# Reading a nanobody interface, swap by swap

The target is an excisionase family DNA-binding protein from Bacillaceae: MREQIVRRVIYHEEVLRKAIKNQDFKTAYESQLLIQELQTILNQYKEEINLKEIVNEYYYSTKQVAKKLNKSHATIVRSVQNGKLKGVRVGRDYFFLKKYIDEMASKK

The starting binder is a nanobody: EVQLVESGGGLVQAGGSLRLSCAASGSISNFNLMGWYRQAPGKQRVVVASIFSDGGTLYSNSVKGRFTISRDNAKNTVYLQMNSLKPEDTAVYYCWLYQNIFNNYWGQGTQVTVSS

A model of the two together, with the target as the first chain:
Amino acid sequence: MREQIVRRVIYHEEVLRKAIKNQDFKTAYESQLLIQELQTILNQYKEEINLKEIVNEYYYSTKQVAKKLNKSHATIVRSVQNGKLKGVRVGRDYFFLKKYIDEMASKK
Amino acid sequence: EVQLVESGGGLVQAGGSLRLSCAASGSISNFNLMGWYRQAPGKQRVVVASIFSDGGTLYSNSVKGRFTISRDNAKNTVYLQMNSLKPEDTAVYYCWLYQNIFNNYWGQGTQVTVSS
């Protein structure tokens, strides 16, 4: 299932980032391999759609989550850093599974 | 965008050495992970060596002890020193720079051919 593969790519991006930061080079190497394999599988689905477009189908950015939860951008970032929200850092942005956020928003 | 150009490939006899270079069109200092991959005829592209931003290195079992990856941030270049070459090392070698899943780049490749 395409979504499951995307979630695995995002998961391993987080593992890779943390492993590099912690100098856990064996884990970083293994995550690098998995990201490449999963991206190869994703490319078989649509040749004209880049990875960021595919990720945006299943994930919200920080700005979008702030709007959906009626909170400031800074509050969302702090919640991820404190572990109160599940988000994954990619570059300078955070990405949040839409299903997770939409469930939280529906409890308002 | 960063463009990558590999060089240093060629034909060499078994037991010989080559040094591959990967020159980037911009700074490589922001990339967390850099590596060399290779693709033999009819096979999938596989990782050969990786170097991390803090200097850590890892190698595939098939090249460990024979190949050395290194980088020169001032020259925006990544290197692969290949010693004790074997015919099974014959492949197109690609360099790869990685910051995250949305910001990573491949070179166009350089051919390495090892004759017996």

Numbering is sequential along each chain, with no antibody scheme. The site lies mainly on the target's helices, with a hydrophobic patch around Ile20 and Phe25, polar Glu13 and Gln32, and a neighbouring strand carrying Val90. All structures and outcomes here come from computation, with no experiment behind them.

Each step swaps binder residues in the current lead, initially the starting design. The contact partners named belong to the target.

## Around the target's Gln32 and Glu13

Q: Binder Leu33 packs on Gln32, Ser50 hydrogen-bonds to it, and Gly56 grazes Phe25. Is L33F/S50G/G56N a predicted upgrade or downgrade for binding?

A: A downgrade, with no reliable pose. Losing the serine hydroxyl may matter, but the three swaps cannot be separated.

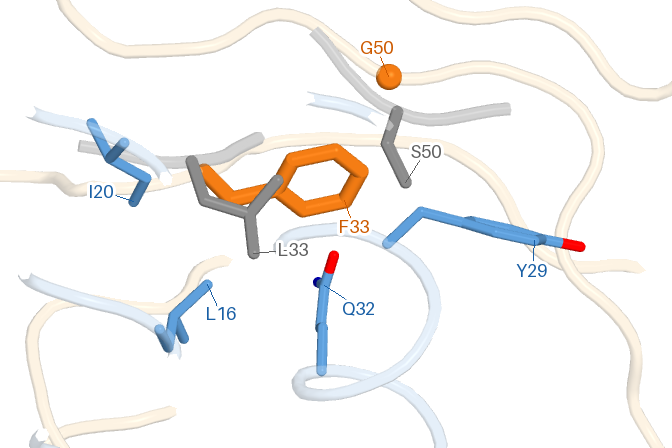
L33F and S50G near target Leu16, Tyr29 and Gln32, with old side chains gray, new ones orange and target residues blue. Each close-up shows one of several predicted models, with close polar atoms joined by dashes; the text counts only contacts that most of the models share.

Q: Binder Gln99 has no steady contact. Is Q99R predicted to bind worse than the current lead?

A: Yes, worse, and its placement becomes uncertain. The contacts do not explain why.

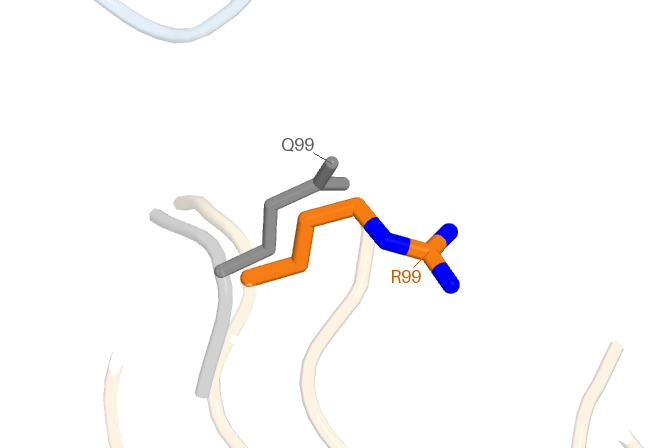
Q99R on the earlier pose, with no target residue close enough to draw.

Q: Binder Leu33 touches Gln32, Tyr98 hydrogen-bonds to Glu13, and Phe102 packs against Leu51, Val55, Val90 and Phe95. What should L33G/Y98A/F102V do to engagement?

A: Probably weaken it greatly. No convincing complex emerges, plausibly because all three swaps remove packing surface.

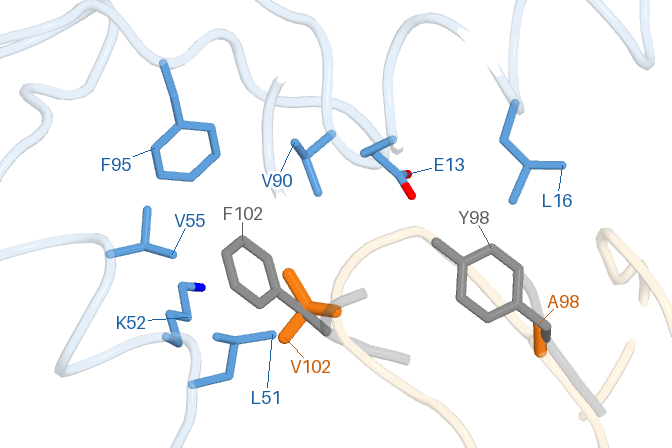
F102V and Y98A on the earlier pose, near target Glu13, Leu51 and Val90.

Q: Binder Gly56 only brushes Phe25. Is G56S a predicted upgrade or downgrade?

A: A downgrade, without a dependable pose. So faint a contact offers no clear explanation.

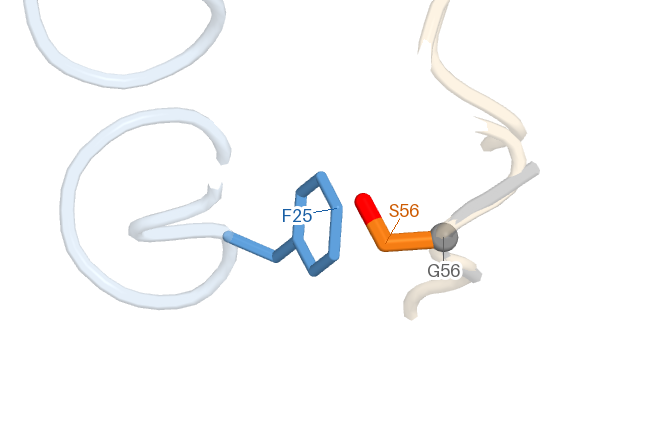
G56S on the earlier pose, beside target Phe25.

Q: Binder Ser50 bonds to Gln32, Tyr98 bonds to Glu13, and Phe102 lies against the Val90 cluster. Is S50N/Y98K/F102E expected to bind worse?

A: Yes, far worse, and the model cannot place it confidently. Two rings give way to charges, and glutamate likely suits that hydrophobic cluster poorly.

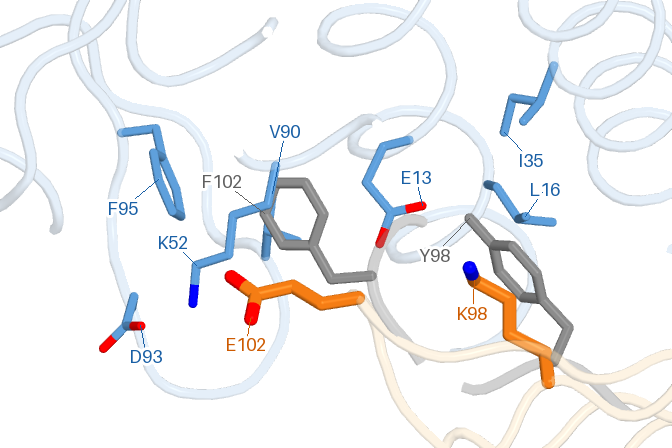
F102E and Y98K on the earlier pose, near target Glu13, Val90 and Phe95.

## The patch from Leu16 to Tyr29

Q: Binder Asn32, in CDR1, just reaches Ile20. What should N32L do to engagement?

A: Probably strengthen it, and this variant becomes the current lead. Leu32 packs on Leu16, Arg17 and Ile20, while binder Phe52 gains Leu16 and binder Ile101 adds a backbone hydrogen bond to Gln39. Leucine likely complements this greasy surface better than a polar amide does.

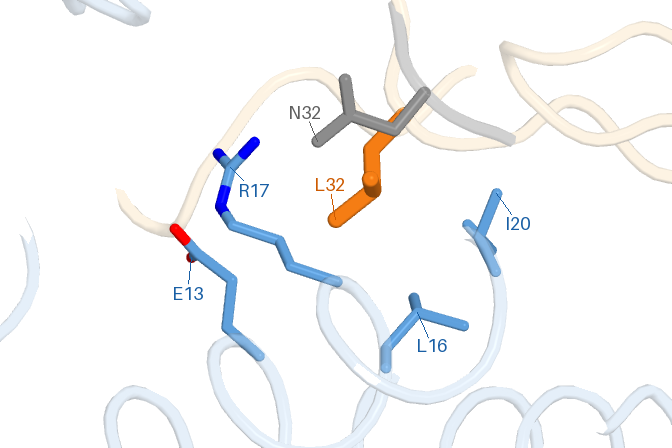
N32L near target Leu16, Arg17 and Ile20, with the old binder laid onto the new pose.

Q: Binder Leu33 touches Gln32, Phe52 covers Leu16, Ile20, Phe25 and Ala28, and Gly56 skims Phe25. Is L33F/F52Y/G56S a predicted upgrade or downgrade?

A: An upgrade, and all three swaps carry forward. Phe33 adds Leu16, Ser56 packs on Phe25, and Tyr52 keeps the ring's packing while hydrogen-bonding to Gln32. Elsewhere, binder Ile101 loses its bond to Gln39. Fuller packing and the new hydroxyl plausibly help, though neither is isolated. G56S alone ranked worse earlier, so context seems to matter.

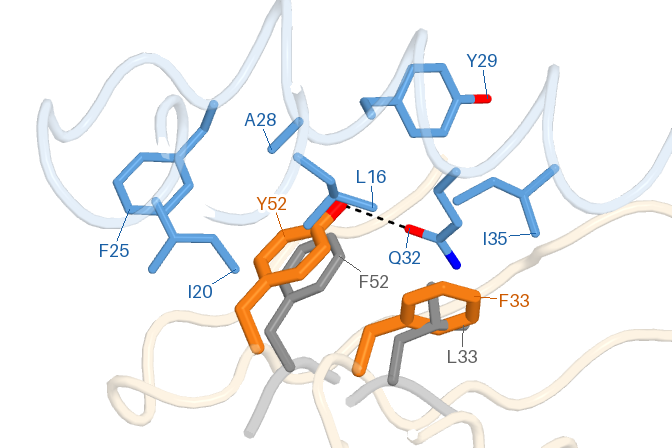
F52Y and L33F near target Leu16, Phe25 and Gln32.

Q: Binder Leu58 rests on Tyr29. Is L58I predicted to bind worse?

A: No, about equally, so the lead keeps leucine. Isoleucine also rests on Tyr29, suggesting that either branching pattern fits.

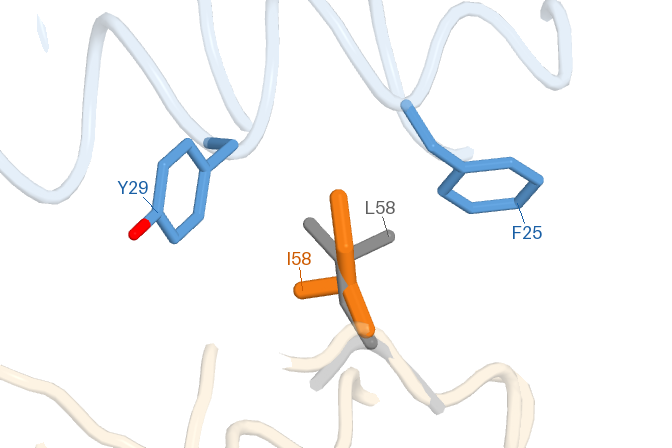
L58I beside target Phe25 and Tyr29.

Q: Binder Leu32 now lies against Glu13, Leu16 and Arg17, Phe33 against Leu16 and Gln32, and Asn100 against Val88. What should L32G/F33L/N100V do to engagement?

A: Probably weaken it sharply, leaving no trustworthy pose. Shrinking both CDR1 side chains likely uncovers Leu16, though N100V may contribute.

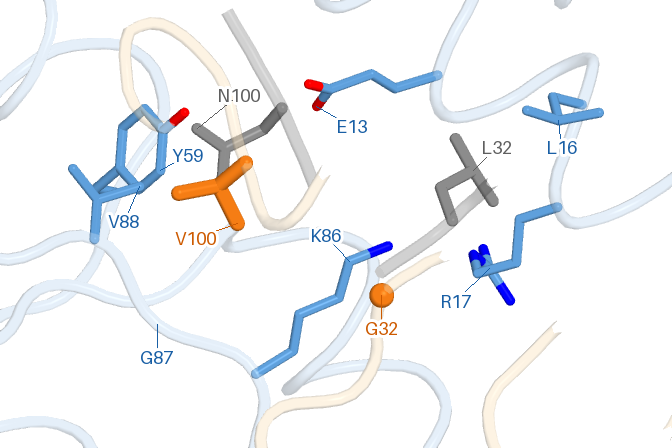
N100V and L32G with target Leu16, Arg17 and Val88.

Q: Binder Tyr52 covers the hydrophobic patch and bonds to Gln32, Gln99 grazes Gly87 and Val88, and Asn104 hydrogen-bonds to Gln39. Is Y52T/Q99R/N104F a predicted upgrade or downgrade?

A: A large downgrade, with the binding position unresolved. Threonine probably cannot span the patch, phenylalanine lacks the bonding amide, and Q99R has already fared poorly alone.

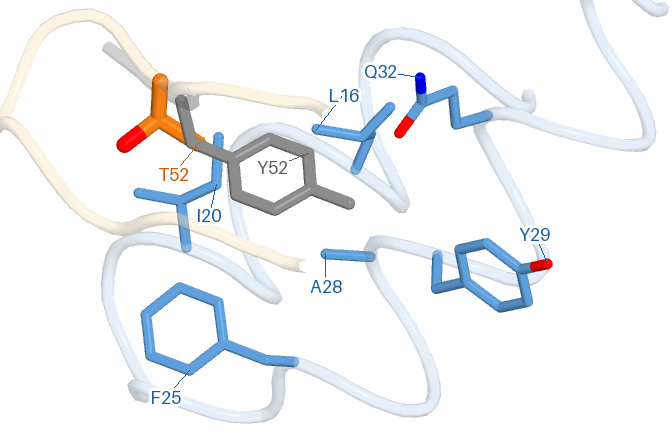
Y52T on the earlier pose, near target Ile20, Phe25 and Gln32.

## CDR3 and the neighbouring loops

Q: Binder Asn30 has no steady partner, Phe33 packs on Leu16 and Gln32, and Asn103 hydrogen-bonds to the backbone of Arg89. Is N30S/F33Y/N103V expected to bind worse?

A: Yes, worse. Ser30 stays uninvolved and Tyr33 keeps both partners, but Val103 merely brushes Arg89 and Val90. The missing hydrogen bond is a plausible cause, as is binder Tyr52 losing Leu16.

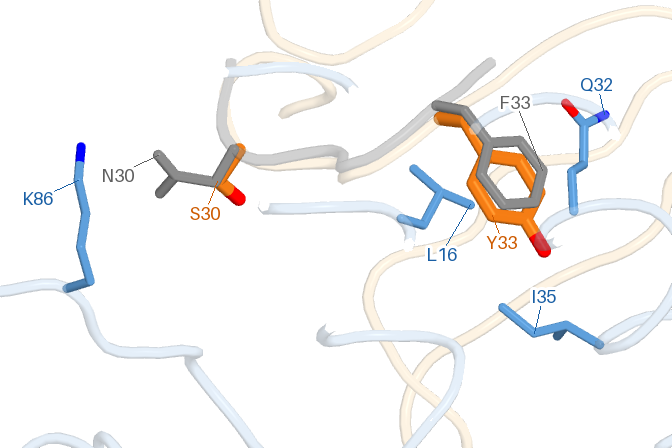
F33Y and N30S with target Leu16, Gln32 and Lys86.

Q: Binder Asp54 touches Ile20, Tyr98 bonds to Glu13 and packs on Ile35, and Asn103 holds Arg89's backbone. What should D54E/Y98W/N103G do to engagement?

A: Probably weaken it. Glu54 adds Phe25, and Trp98 keeps the Glu13 bond while reaching Val9 and Gln39. However, Gly103 makes no steady contact, and binder Asn104 loses its bond to Gln39. The extra packing apparently does not compensate.

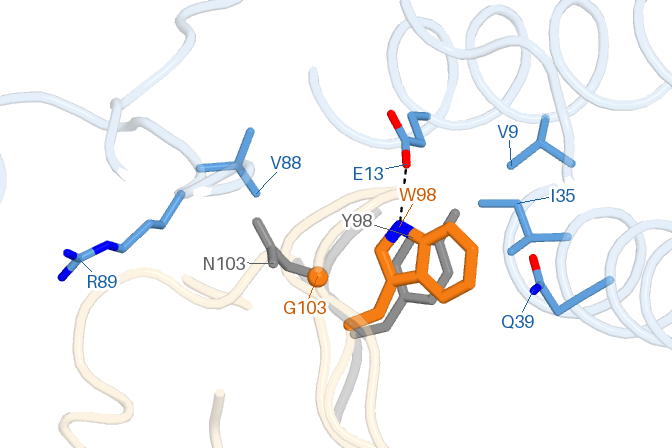
Y98W and N103G with target Glu13, Gln39 and Arg89.

Q: Binder Ser56 touches Phe25, Tyr98 engages Glu13 and Ile35, and Gln99 skims Gly87 and Val88. Is S56N/Y98R/Q99F a predicted upgrade or downgrade?

A: A large downgrade. Asn56 keeps Phe25, Arg98 forms a salt bridge with Glu13 and a hydrogen bond to Gln39, and Phe99 makes a backbone hydrogen bond with Arg17. Yet binder Tyr52 loses Ala28, Trp96 loses Ile35, and Asn104 loses Gln39. An attractive charge pair may not repay disruption around it.

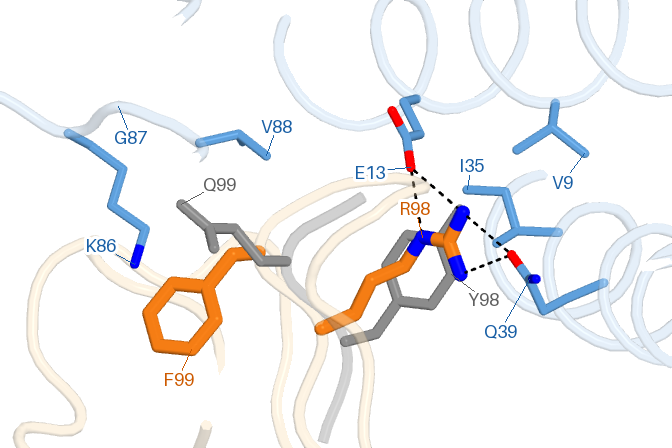
Y98R and Q99F with target Glu13, Gln39 and Val88.

## CDR2 and the helical face

Q: Binder Ser50 bonds to Gln32, Ser56 touches Phe25, and Leu58 touches Tyr29. Is S50W/S56I/L58I predicted to bind worse?

A: Yes, worse, and the pose shifts. Trp50 spreads across the patch from Leu16 to Gln32, Ile56 moves to Ile20 and Lys21, and Ile58 moves toward Phe25. Binder Leu32 loses Leu16 and Arg17. Since L58I alone was neutral, the added bulk at 50 or 56 is the likelier cause.

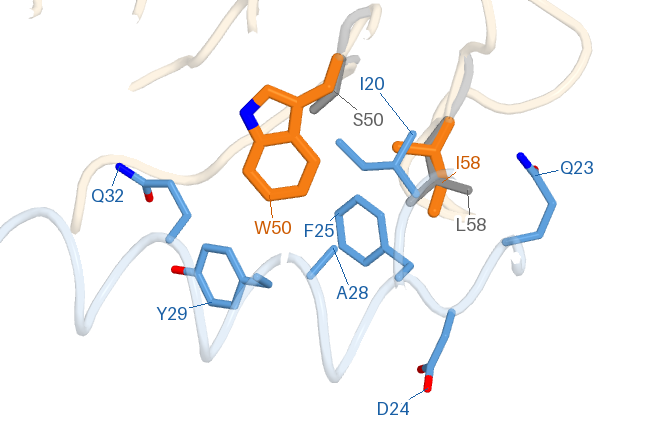
S50W and L58I near target Ile20, Phe25 and Gln32, with the old binder laid onto the new pose.

Q: Binder Met34 has no steady contact, Asp54 touches Ile20, and Ile101 packs on Val6, Val9, Ile10 and Leu42, with a backbone hydrogen bond to Glu13. What should M34I/D54N/I101V do to engagement?

A: Probably strengthen it, and this becomes the current lead. Ile34 stays off the target and Asn54 keeps Ile20. Val101 gives up Leu42 but adds a backbone bond to Gln39, while binder Phe102 gains Val6. Valine may let the loop settle closer, and a neutral residue may suit Ile20 better, but the credit cannot be divided.

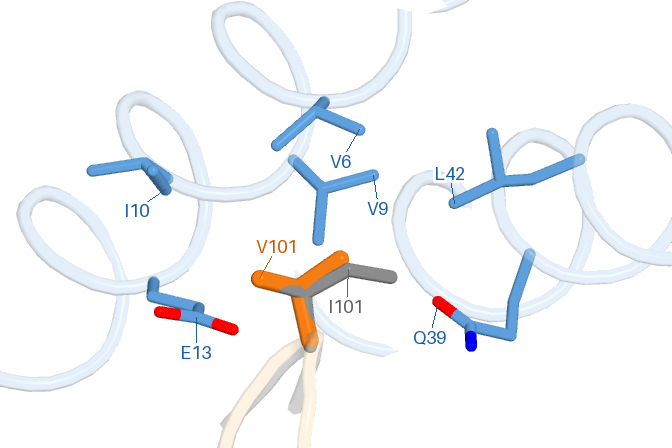
I101V among target Val6, Val9, Ile10, Glu13, Gln39 and Leu42.

Q: Binder Ser50 bonds to Gln32, Leu58 packs on Tyr29, and Tyr98 bonds to Glu13. Is S50D/L58F/Y98L a predicted upgrade or downgrade?

A: A large downgrade, with no credible placement. Leucine cannot replace the tyrosine's hydrogen bond, and aspartate may bury a charge.

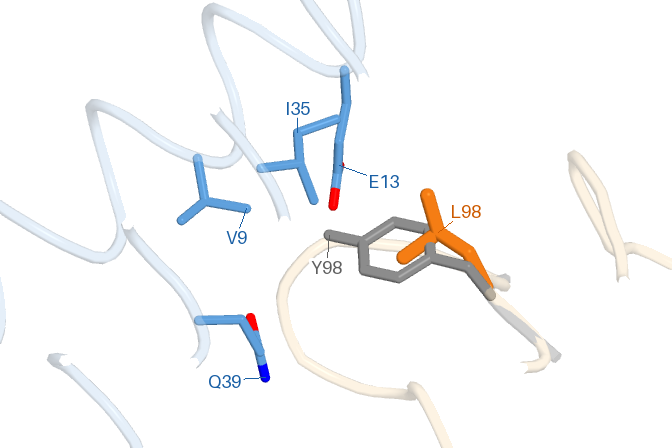
Y98L on the earlier pose, near target Glu13, Ile35 and Gln39.

## The whole interface

The best design carries N32L/L33F/M34I/F52Y/D54N/G56S/I101V. It has a confidently modelled interface and is predicted to bind far better than the start.

Its sequence is: EVQLVESGGGLVQAGGSLRLSCAASGSISNFLFIGWYRQAPGKQRVVVASIYSNGSTLYSNSVKGRFTISRDNAKNTVYLQMNSLKPEDTAVYYCWLYQNVFNNYWGQGTQVTVSS

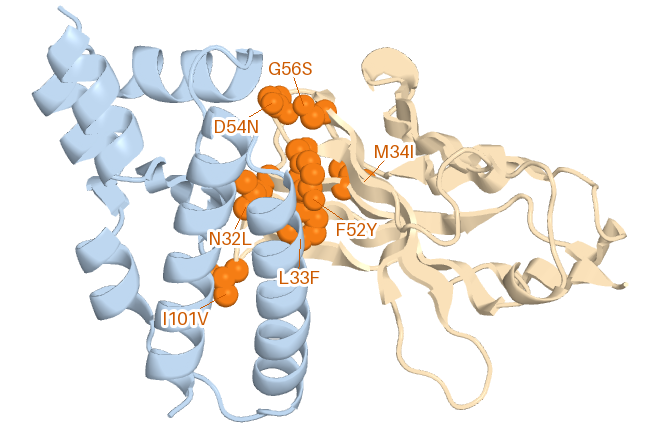
The final complex, with the target pale blue, the binder pale orange and changed side chains as orange spheres.

The predictions favor hydrophobic cover for the target's Leu16, Ile20 and Phe25, supplied by binder Leu32, Phe33 and Tyr52. Leucine at 32 has the clearest individual support. Binder position 58 accepted leucine or isoleucine against Tyr29. In CDR3, the models favor a compact hydrophobe at 101 against Val6, Val9 and Ile10, and phenylalanine at 102 against Leu51, Val55 and Val90.

They also favor neutral hydrogen-bonding side chains: binder Tyr37, Ser50 and Tyr52 for Gln32, Tyr98 for Glu13, and Asn103 for Arg89's backbone. They argue against arginine at binder position 99 and, on evidence from combined swaps only, against shrinking the aromatic residues, replacing Ser50 or Asn103, or placing charges at 98 and 102.